# Mutating an antibody Fv against a NIPSNAP family protein

The target, a NIPSNAP family protein from Streptomyces sp. TS71-3: MRMITCVVQYVIDPAKIESFERFGHRWMELVDRHGGTHHGYFLPSEGASDRALALFSFPSLAAYEEYRALFGRDPEFIEADRIRDESGCVLRYERTFMRPLLPDRP

The starting Fv, its heavy (HC) and light (LC) chains each numbered sequentially: VH: EVKLLESGGGLVKPGGSLKLSCTASGITLSKNFLSWVRQIPEKRLEWVASITVRATTLYPDSVAGRFTISRDNVRNILYLQMSSLRSEDTALYYCARGALLGYWGQGTLVTVSS VL: DIVMTQAAFSNPVTLGTSASISCRSTKSLLYKDGLTLLYWYLQKPGQSPQLLIYQASNRHSGVPNRFSSSGSGTDFTLRISRVEAEDVGVYYCAQLGNHPDTFGGGTKLEIK

Here is the predicted structure of the unmutated complex.
Amino acid sequence: MRMITCVVQYVIDPAKIESFERFGHRWMELVDRHGGTHHGYFLPSEGASDRALALFSFPSLAAYEEYRALFGRDPEFIEADRIRDESGCVLRYERTFMRPLLPDRP
Amino acid sequence: EVKLLESGGGLVKPGGSLKLSCTASGITLSKNFLSWVRQIPEKRLEWVASITVRATTLYPDSVAGRFTISRDNVRNILYLQMSSLRSEDTALYYCARGALLGYWGQGTLVTVSS
Amino acid sequence: DIVMTQAAFSNPVTLGTSASISCRSTKSLLYKDGLTLLYWYLQKPGQSPQLLIYQASNRHSGVPNRFSSSGSGTDFTLRISRVEAEDVGVYYCAQLGNHPDTFGGGTKLEIK
């Protein structure tokens, strides 16, 4: 049962897509390890070459608060930020919180 | 509800050793960022150790090499092993849960005196 | 090490009025993406510290909206509107994330 879904819309540098992929892989592990469920990164295929999307959910605001508190403190979060910052693969991003409406699945 | 309870404090001579425990209910310690923070009564707080979910340990220089933070995932207990204790280590020792330091125990008093 | 500086006492306040508590760091606490690694804690008499504000502007769950924090870089202020008797205690600022983590010396809030 999911309380909130975080939707991150990225503008990326297409020339640095490999660095963005490394960043995404690392971040999927961090979310899953720290109380969330990552639904994946969605990368350019057809159309705009510089847009990406990530979705992940937390069961509560309290779980999200604990996850957010790791930014700048946990060495793995710091290293994941370094991948993004040193490569310059992300030009900007926007984070939006949404209530999930998901299909029923056994 | 999260409850943390420290134990193992007491009187110890300089140069001695002591192992503090923090028991927890309402959370699984292995899935949490955990810390020890100490306070000289009515004086400032000092961070002394943290352990990450991946079991990476962090210490300030003041205690590095003398204190070891660890946890027993089966028993759900956080530890602080203190050695080569000095009079300046005298304090009330709290365990705290989360990277926010959002949940604190009541503390256990360690007194280092000859 | 980043030193966090607070005055030891606030000006005494009348119940129902506002109070402000200042904190200064020796280096900027700005992390990446606009995130500022400043924290506020309250220690009521005879109790453990409790979190009020995390990452400069976010109230911890259960903290009344009469508590707020402002400031940036190296200068920060905790504001308490409509002070209540239960707000008595020592307020600590902290920076968590620039190794080693450090706390201010605490500011005692007094009611006249």

All structures and binding changes here are computed predictions, not observations.

## Trial 1

Problem: Up, down or flat: predicted binding after HC Val53 to Thr and LC Leu96 to Gly?

Solution: Sharply down, so the starting design remains the incumbent. HC Val53 rests against target His34, and LC Leu96 against target Arg73. The mutant cannot be placed reliably, perhaps because both positions lose nonpolar surface.

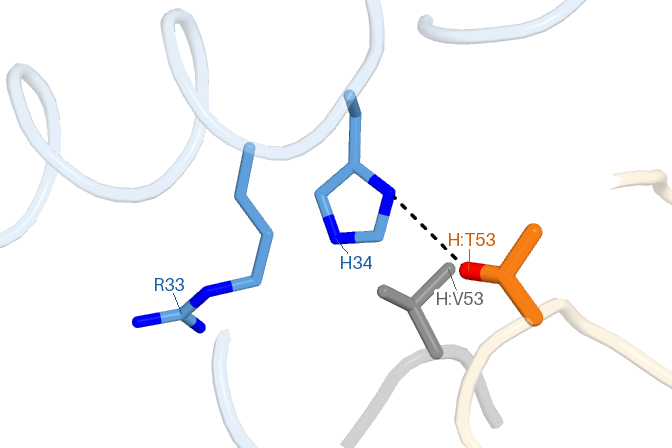
HC Val53 to Thr near target Arg33 and His34, with the old side chain gray, the new orange and target residues blue. These views use one predicted model apiece and draw its polar contacts as dashes; the text follows the consensus of the predictions, so the two can differ.

## Trial 2

Problem: Are HC Leu100 to Arg and LC Asp101 to Gln likely to reinforce the interaction?

Solution: No, they likely undermine it. In a different pose, HC Arg100 trades packing on target Ala69 for a salt bridge with Glu65. LC Gln101, being neutral, loses the salt bridge to target Arg73 and only grazes it.

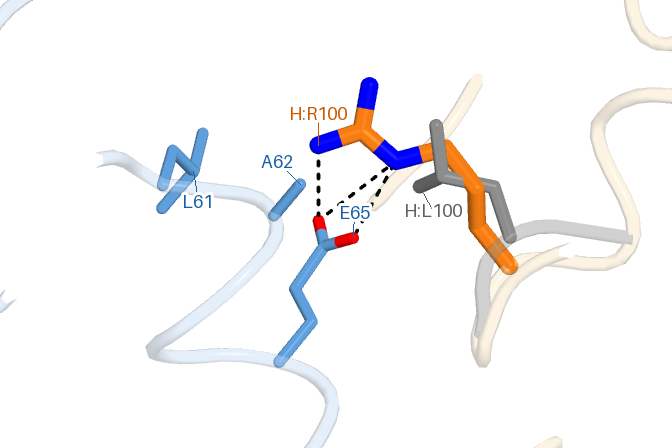
HC Leu100 to Arg near target Leu61, Ala62 and Glu65, with the old binder overlaid on the new pose.

## Trial 3

Problem: With HC Arg54 to Thr and HC Leu100 to Lys, is binding predicted to be tighter?

Solution: No, weaker. HC Thr54 removes a like-charge pairing with target Arg33 and meets His34, but HC Lys100 finds no lasting partner. The pose shifts, breaking HC Arg97's salt bridge to target Glu66.

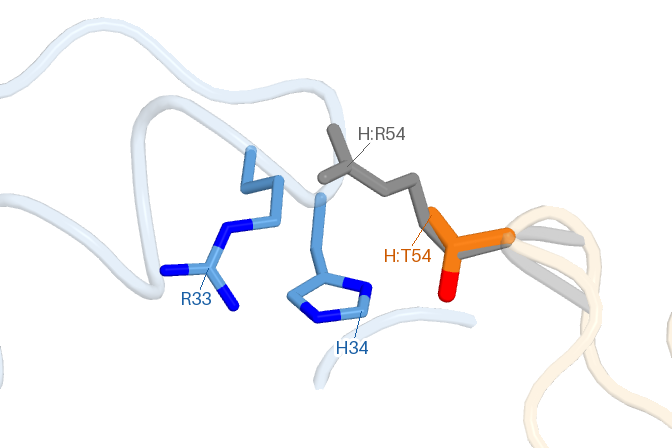
HC Arg54 to Thr near target Arg33 and His34, with the old binder overlaid on the new pose.

## Trial 4

Problem: How does LC Tyr39 to Ser affect modelled binding strength?

Solution: It decreases. Neither side chain steadily touches the target, yet the binder shifts and HC Arg97 loses target Glu66. The tyrosine may support the binding loops from behind.

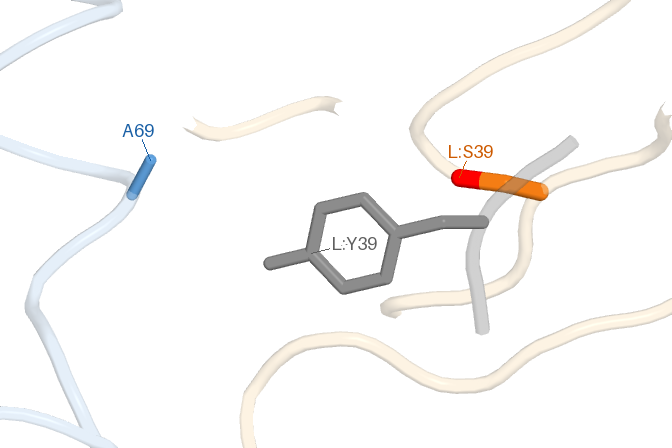
LC Tyr39 to Ser, with target Ala69.

## Trial 5

Problem: Would HC Phe33 to Gln and LC Tyr31 to Arg be worth keeping?

Solution: No, predicted binding declines steeply. HC Phe33 covers target Leu70 and Arg73, while LC Tyr31 lies on Gly72 and hydrogen-bonds to Asp81. With flexible polar chains replacing both rings, no dependable pose emerges.

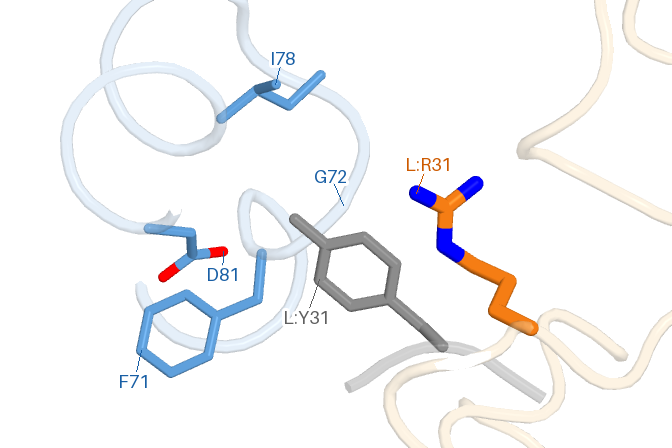
LC Tyr31 to Arg near target Phe71, Gly72, Ile78 and Asp81.

## Trial 6

Problem: Up, down or flat: predicted binding after HC Leu100 to Met and LC Ala56 to Leu?

Solution: Up, making this the incumbent. HC Met100 keeps target Ala69 and also reaches Glu65, and LC Leu37 settles on target Gly72. Methionine's flexible, uncharged chain plausibly suits this helix face. LC position 56 has no steady contact either way, though it could contribute indirectly.

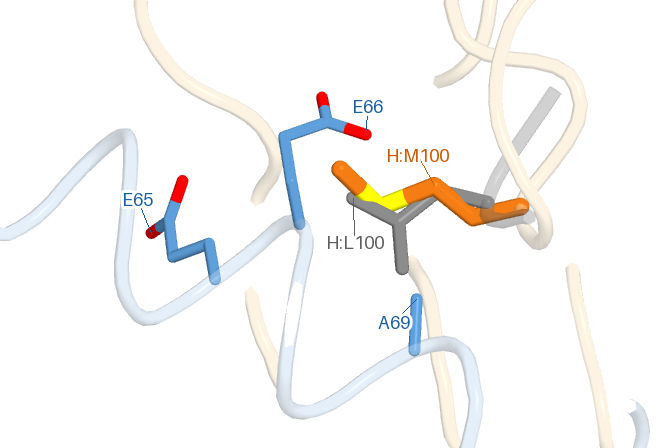
HC Leu100 to Met near target Glu65, Glu66 and Ala69.

## Trial 7

Problem: Are HC Phe33 to Trp and LC Leu35 to Glu likely to reinforce the interaction?

Solution: No, they likely weaken it. HC Trp33 adds target Asp74, but LC Glu35 leaves target Phe71 for Arg68. LC Asp33 also turns to Arg68, abandoning Arg84 and Tyr93. Charging a hydrophobic contact may be the cost.

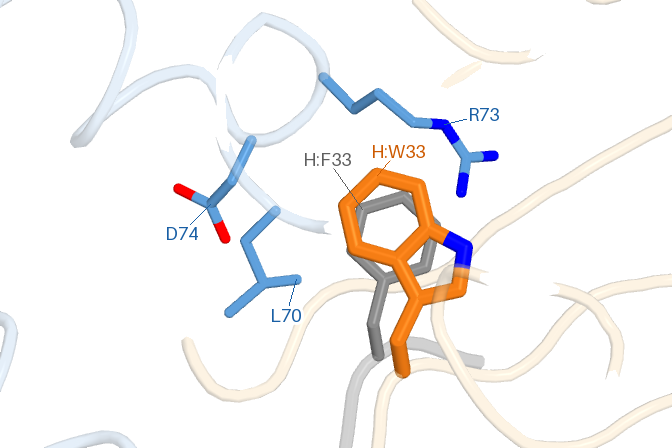
HC Phe33 to Trp near target Leu70, Arg73 and Asp74.

## Trial 8

Problem: With HC Arg54 to Trp and HC Ala99 to Val, is binding predicted to be tighter?

Solution: No, far weaker, with no trustworthy pose. In the incumbent, HC Arg54 forms a salt bridge with target Glu76, which tryptophan cannot. HC Ala99 nestles against target Ala69 and Leu70 with a backbone hydrogen bond to Arg73, so branched valine may crowd it.

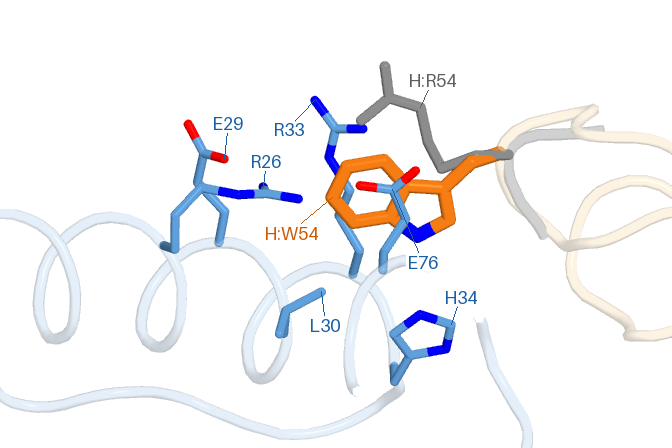
HC Arg54 to Trp near target Arg33, His34 and Glu76.

## Trial 9

Problem: How does LC Asp33 to Trp affect modelled binding strength?

Solution: It increases, and the mutation is carried forward. The aspartate's salt bridge to target Arg84 and hydrogen bond to Tyr93 go. Tryptophan instead packs on Arg84, Val90, Arg92 and Tyr93 and hydrogen-bonds to Asp85. Spanning helix and strand with a broad ring apparently outweighs the charge pair.

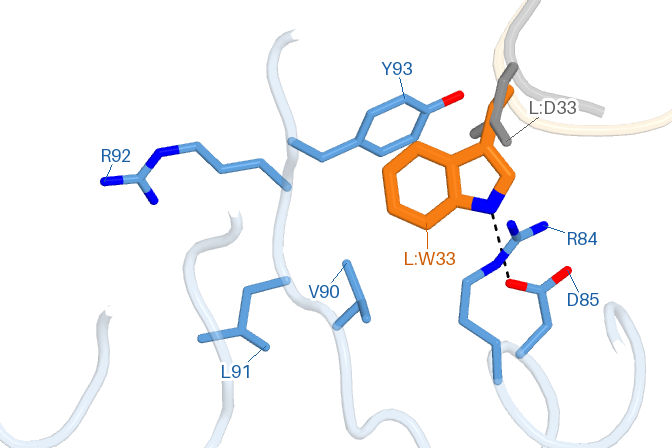
LC Asp33 to Trp near target Arg84, Asp85, Val90, Arg92 and Tyr93.

## Trial 10

Problem: Would LC Lys32 to Ser and LC Tyr54 to Trp be worth keeping?

Solution: Yes, predicted binding improves, and both join the incumbent. LC Ser32 replaces a salt bridge to target Asp85 with hydrogen bonds to Arg84 and Asp85. LC Trp54, a framework residue, extends packing from target Glu65 to Arg68 and Ala69. Either could be responsible.

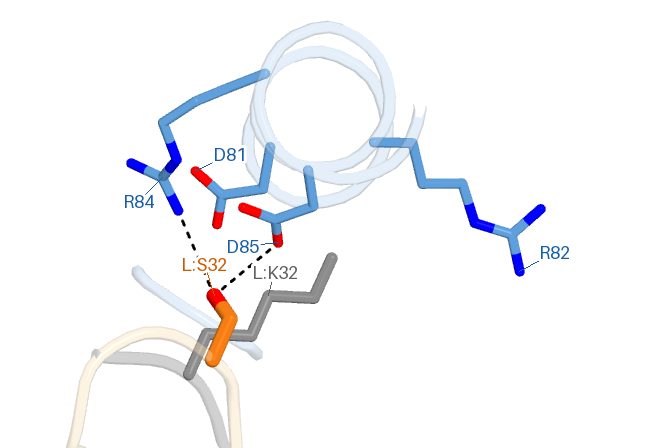
LC Lys32 to Ser near target Asp81, Arg84 and Asp85.

## Trial 11

Problem: Up, down or flat: predicted binding after LC Ser32 to Arg and LC Ser57 to Tyr?

Solution: Down. LC Arg32 pairs with target Asp85 but brings positive charge near Arg84. Its bulk may also displace LC Trp33, which leaves target Asp85, Val90 and Arg92 for Phe23 and Trp27. LC position 57 still has no steady partner.

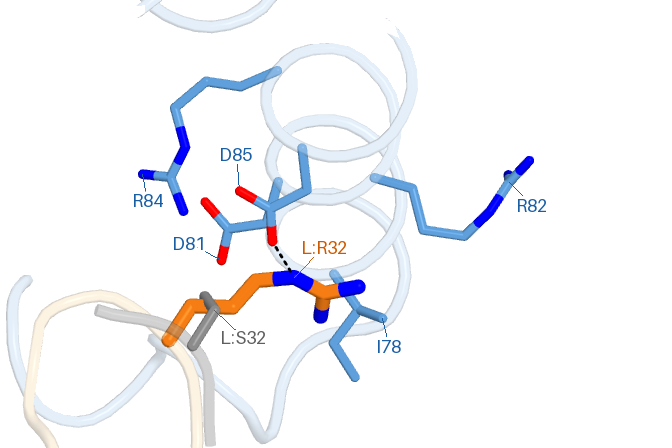
LC Ser32 to Arg near target Asp81, Arg84 and Asp85.

## Trial 12

Problem: Is LC Leu96 to Glu likely to reinforce the interaction?

Solution: No, it likely undermines it severely, leaving the pose uncertain. Target Arg73 already pairs with LC Asp101, and probably needs leucine's nonpolar packing more than another acid. Trial 1's glycine is consistent with this.

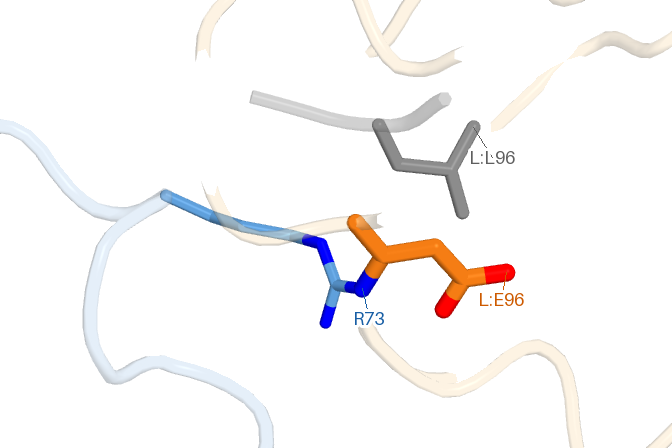
LC Leu96 to Glu, with target Arg73.

## Trial 13

Problem: With HC Tyr103 to Leu and LC Leu37 to Met, is binding predicted to be tighter?

Solution: No, essentially unchanged, so the incumbent stays. HC position 103 loses only a glancing touch on target Glu66, and LC Met37 covers target Gly72 as leucine does.

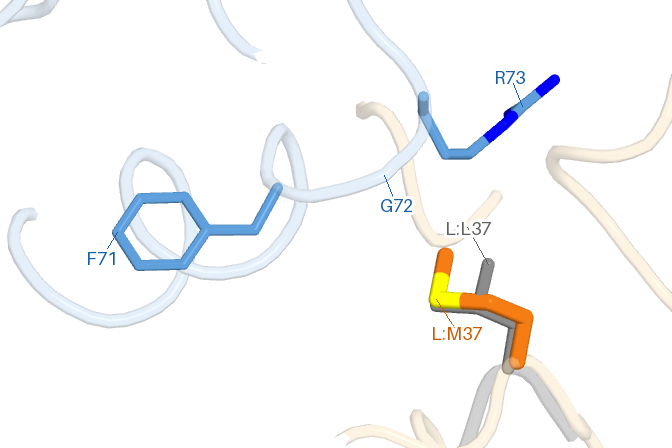
LC Leu37 to Met near target Phe71, Gly72 and Arg73.

## Trial 14

Problem: How do LC Trp33 to Asp and LC Trp54 to Tyr affect modelled binding strength?

Solution: It decreases greatly. LC Asp33 forms salt bridges with target Arg68 and Arg95 but retains only Tyr93 from the tryptophan's patch. LC Tyr54 just brushes target Glu65, and the pose shifts. Salt bridges seem a poor substitute for this aromatic packing.

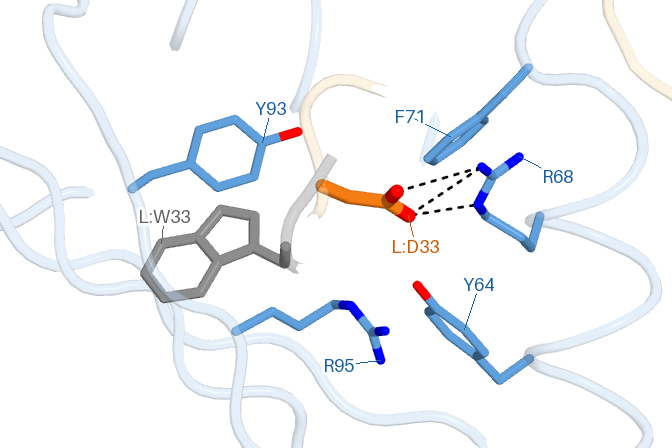
LC Trp33 to Asp near target Arg68, Tyr93 and Arg95, with the old binder overlaid on the new pose.

## Trial 15

Problem: Would HC Phe33 to Leu and LC Trp54 to Phe be worth keeping?

Solution: No, predicted binding falls heavily. HC Leu33 still meets target Leu70 and Arg73, but LC Phe54 loses Arg68 and Ala69, and HC Met100 loses Glu66. Smaller side chains probably fill both sites less well, though their shares cannot be separated.

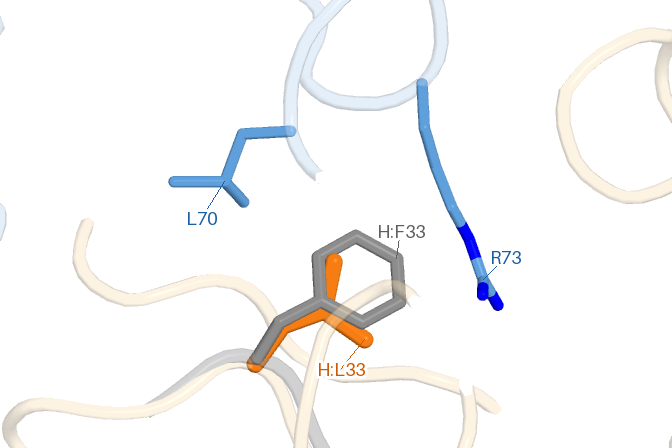
HC Phe33 to Leu near target Leu70 and Arg73.

## What the predictions favor

The best design, from trial 10, is predicted to bind far better than the start, with a confidently modelled interface. It carries HC Met100 and LC Ser32, Trp33, Trp54 and Leu56.

Its sequence: VH: EVKLLESGGGLVKPGGSLKLSCTASGITLSKNFLSWVRQIPEKRLEWVASITVRATTLYPDSVAGRFTISRDNVRNILYLQMSSLRSEDTALYYCARGAMLGYWGQGTLVTVSS VL: DIVMTQAAFSNPVTLGTSASISCRSTKSLLYSWGLTLLYWYLQKPGQSPQLLIWQLSNRHSGVPNRFSSSGSGTDFTLRISRVEAEDVGVYYCAQLGNHPDTFGGGTKLEIK

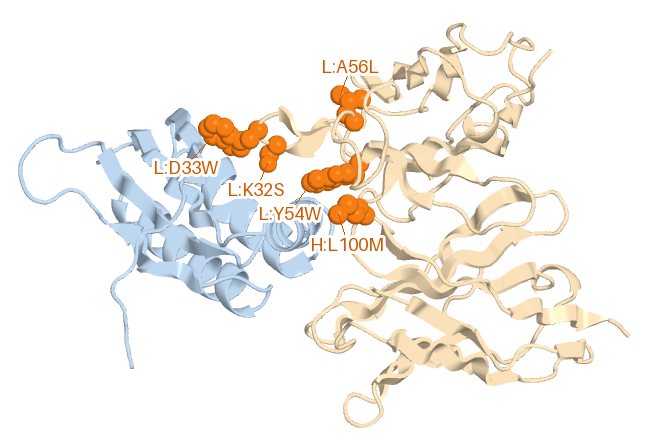
The whole final complex, with the target pale blue, the binder pale orange and changed side chains as orange spheres.

The predictions favor broad packing on the target's helices and neighboring strand: tryptophan at LC 33 against Arg84 and Val90 to Tyr93, and tryptophan at LC 54 with methionine at HC 100 along Glu65 to Ala69. Only the LC 33 gain is shown by a single mutation. Beside it, a small polar residue at LC 32 suits the oppositely charged target Arg84 and Asp85.

Target Leu70 to Arg73 appears to want nonpolar or aromatic cover from HC Phe33 and Ala99 and LC Tyr31, Leu35, Leu37 and Leu96. Salt bridges persist from HC Arg97 to target Glu66, HC Arg54 to Glu76, and LC Asp101 to Arg73.

The predictions disfavor putting charges at packing positions, shrinking the interface aromatics, and replacing LC Tyr39 with a small residue, even though it has no steady target contact.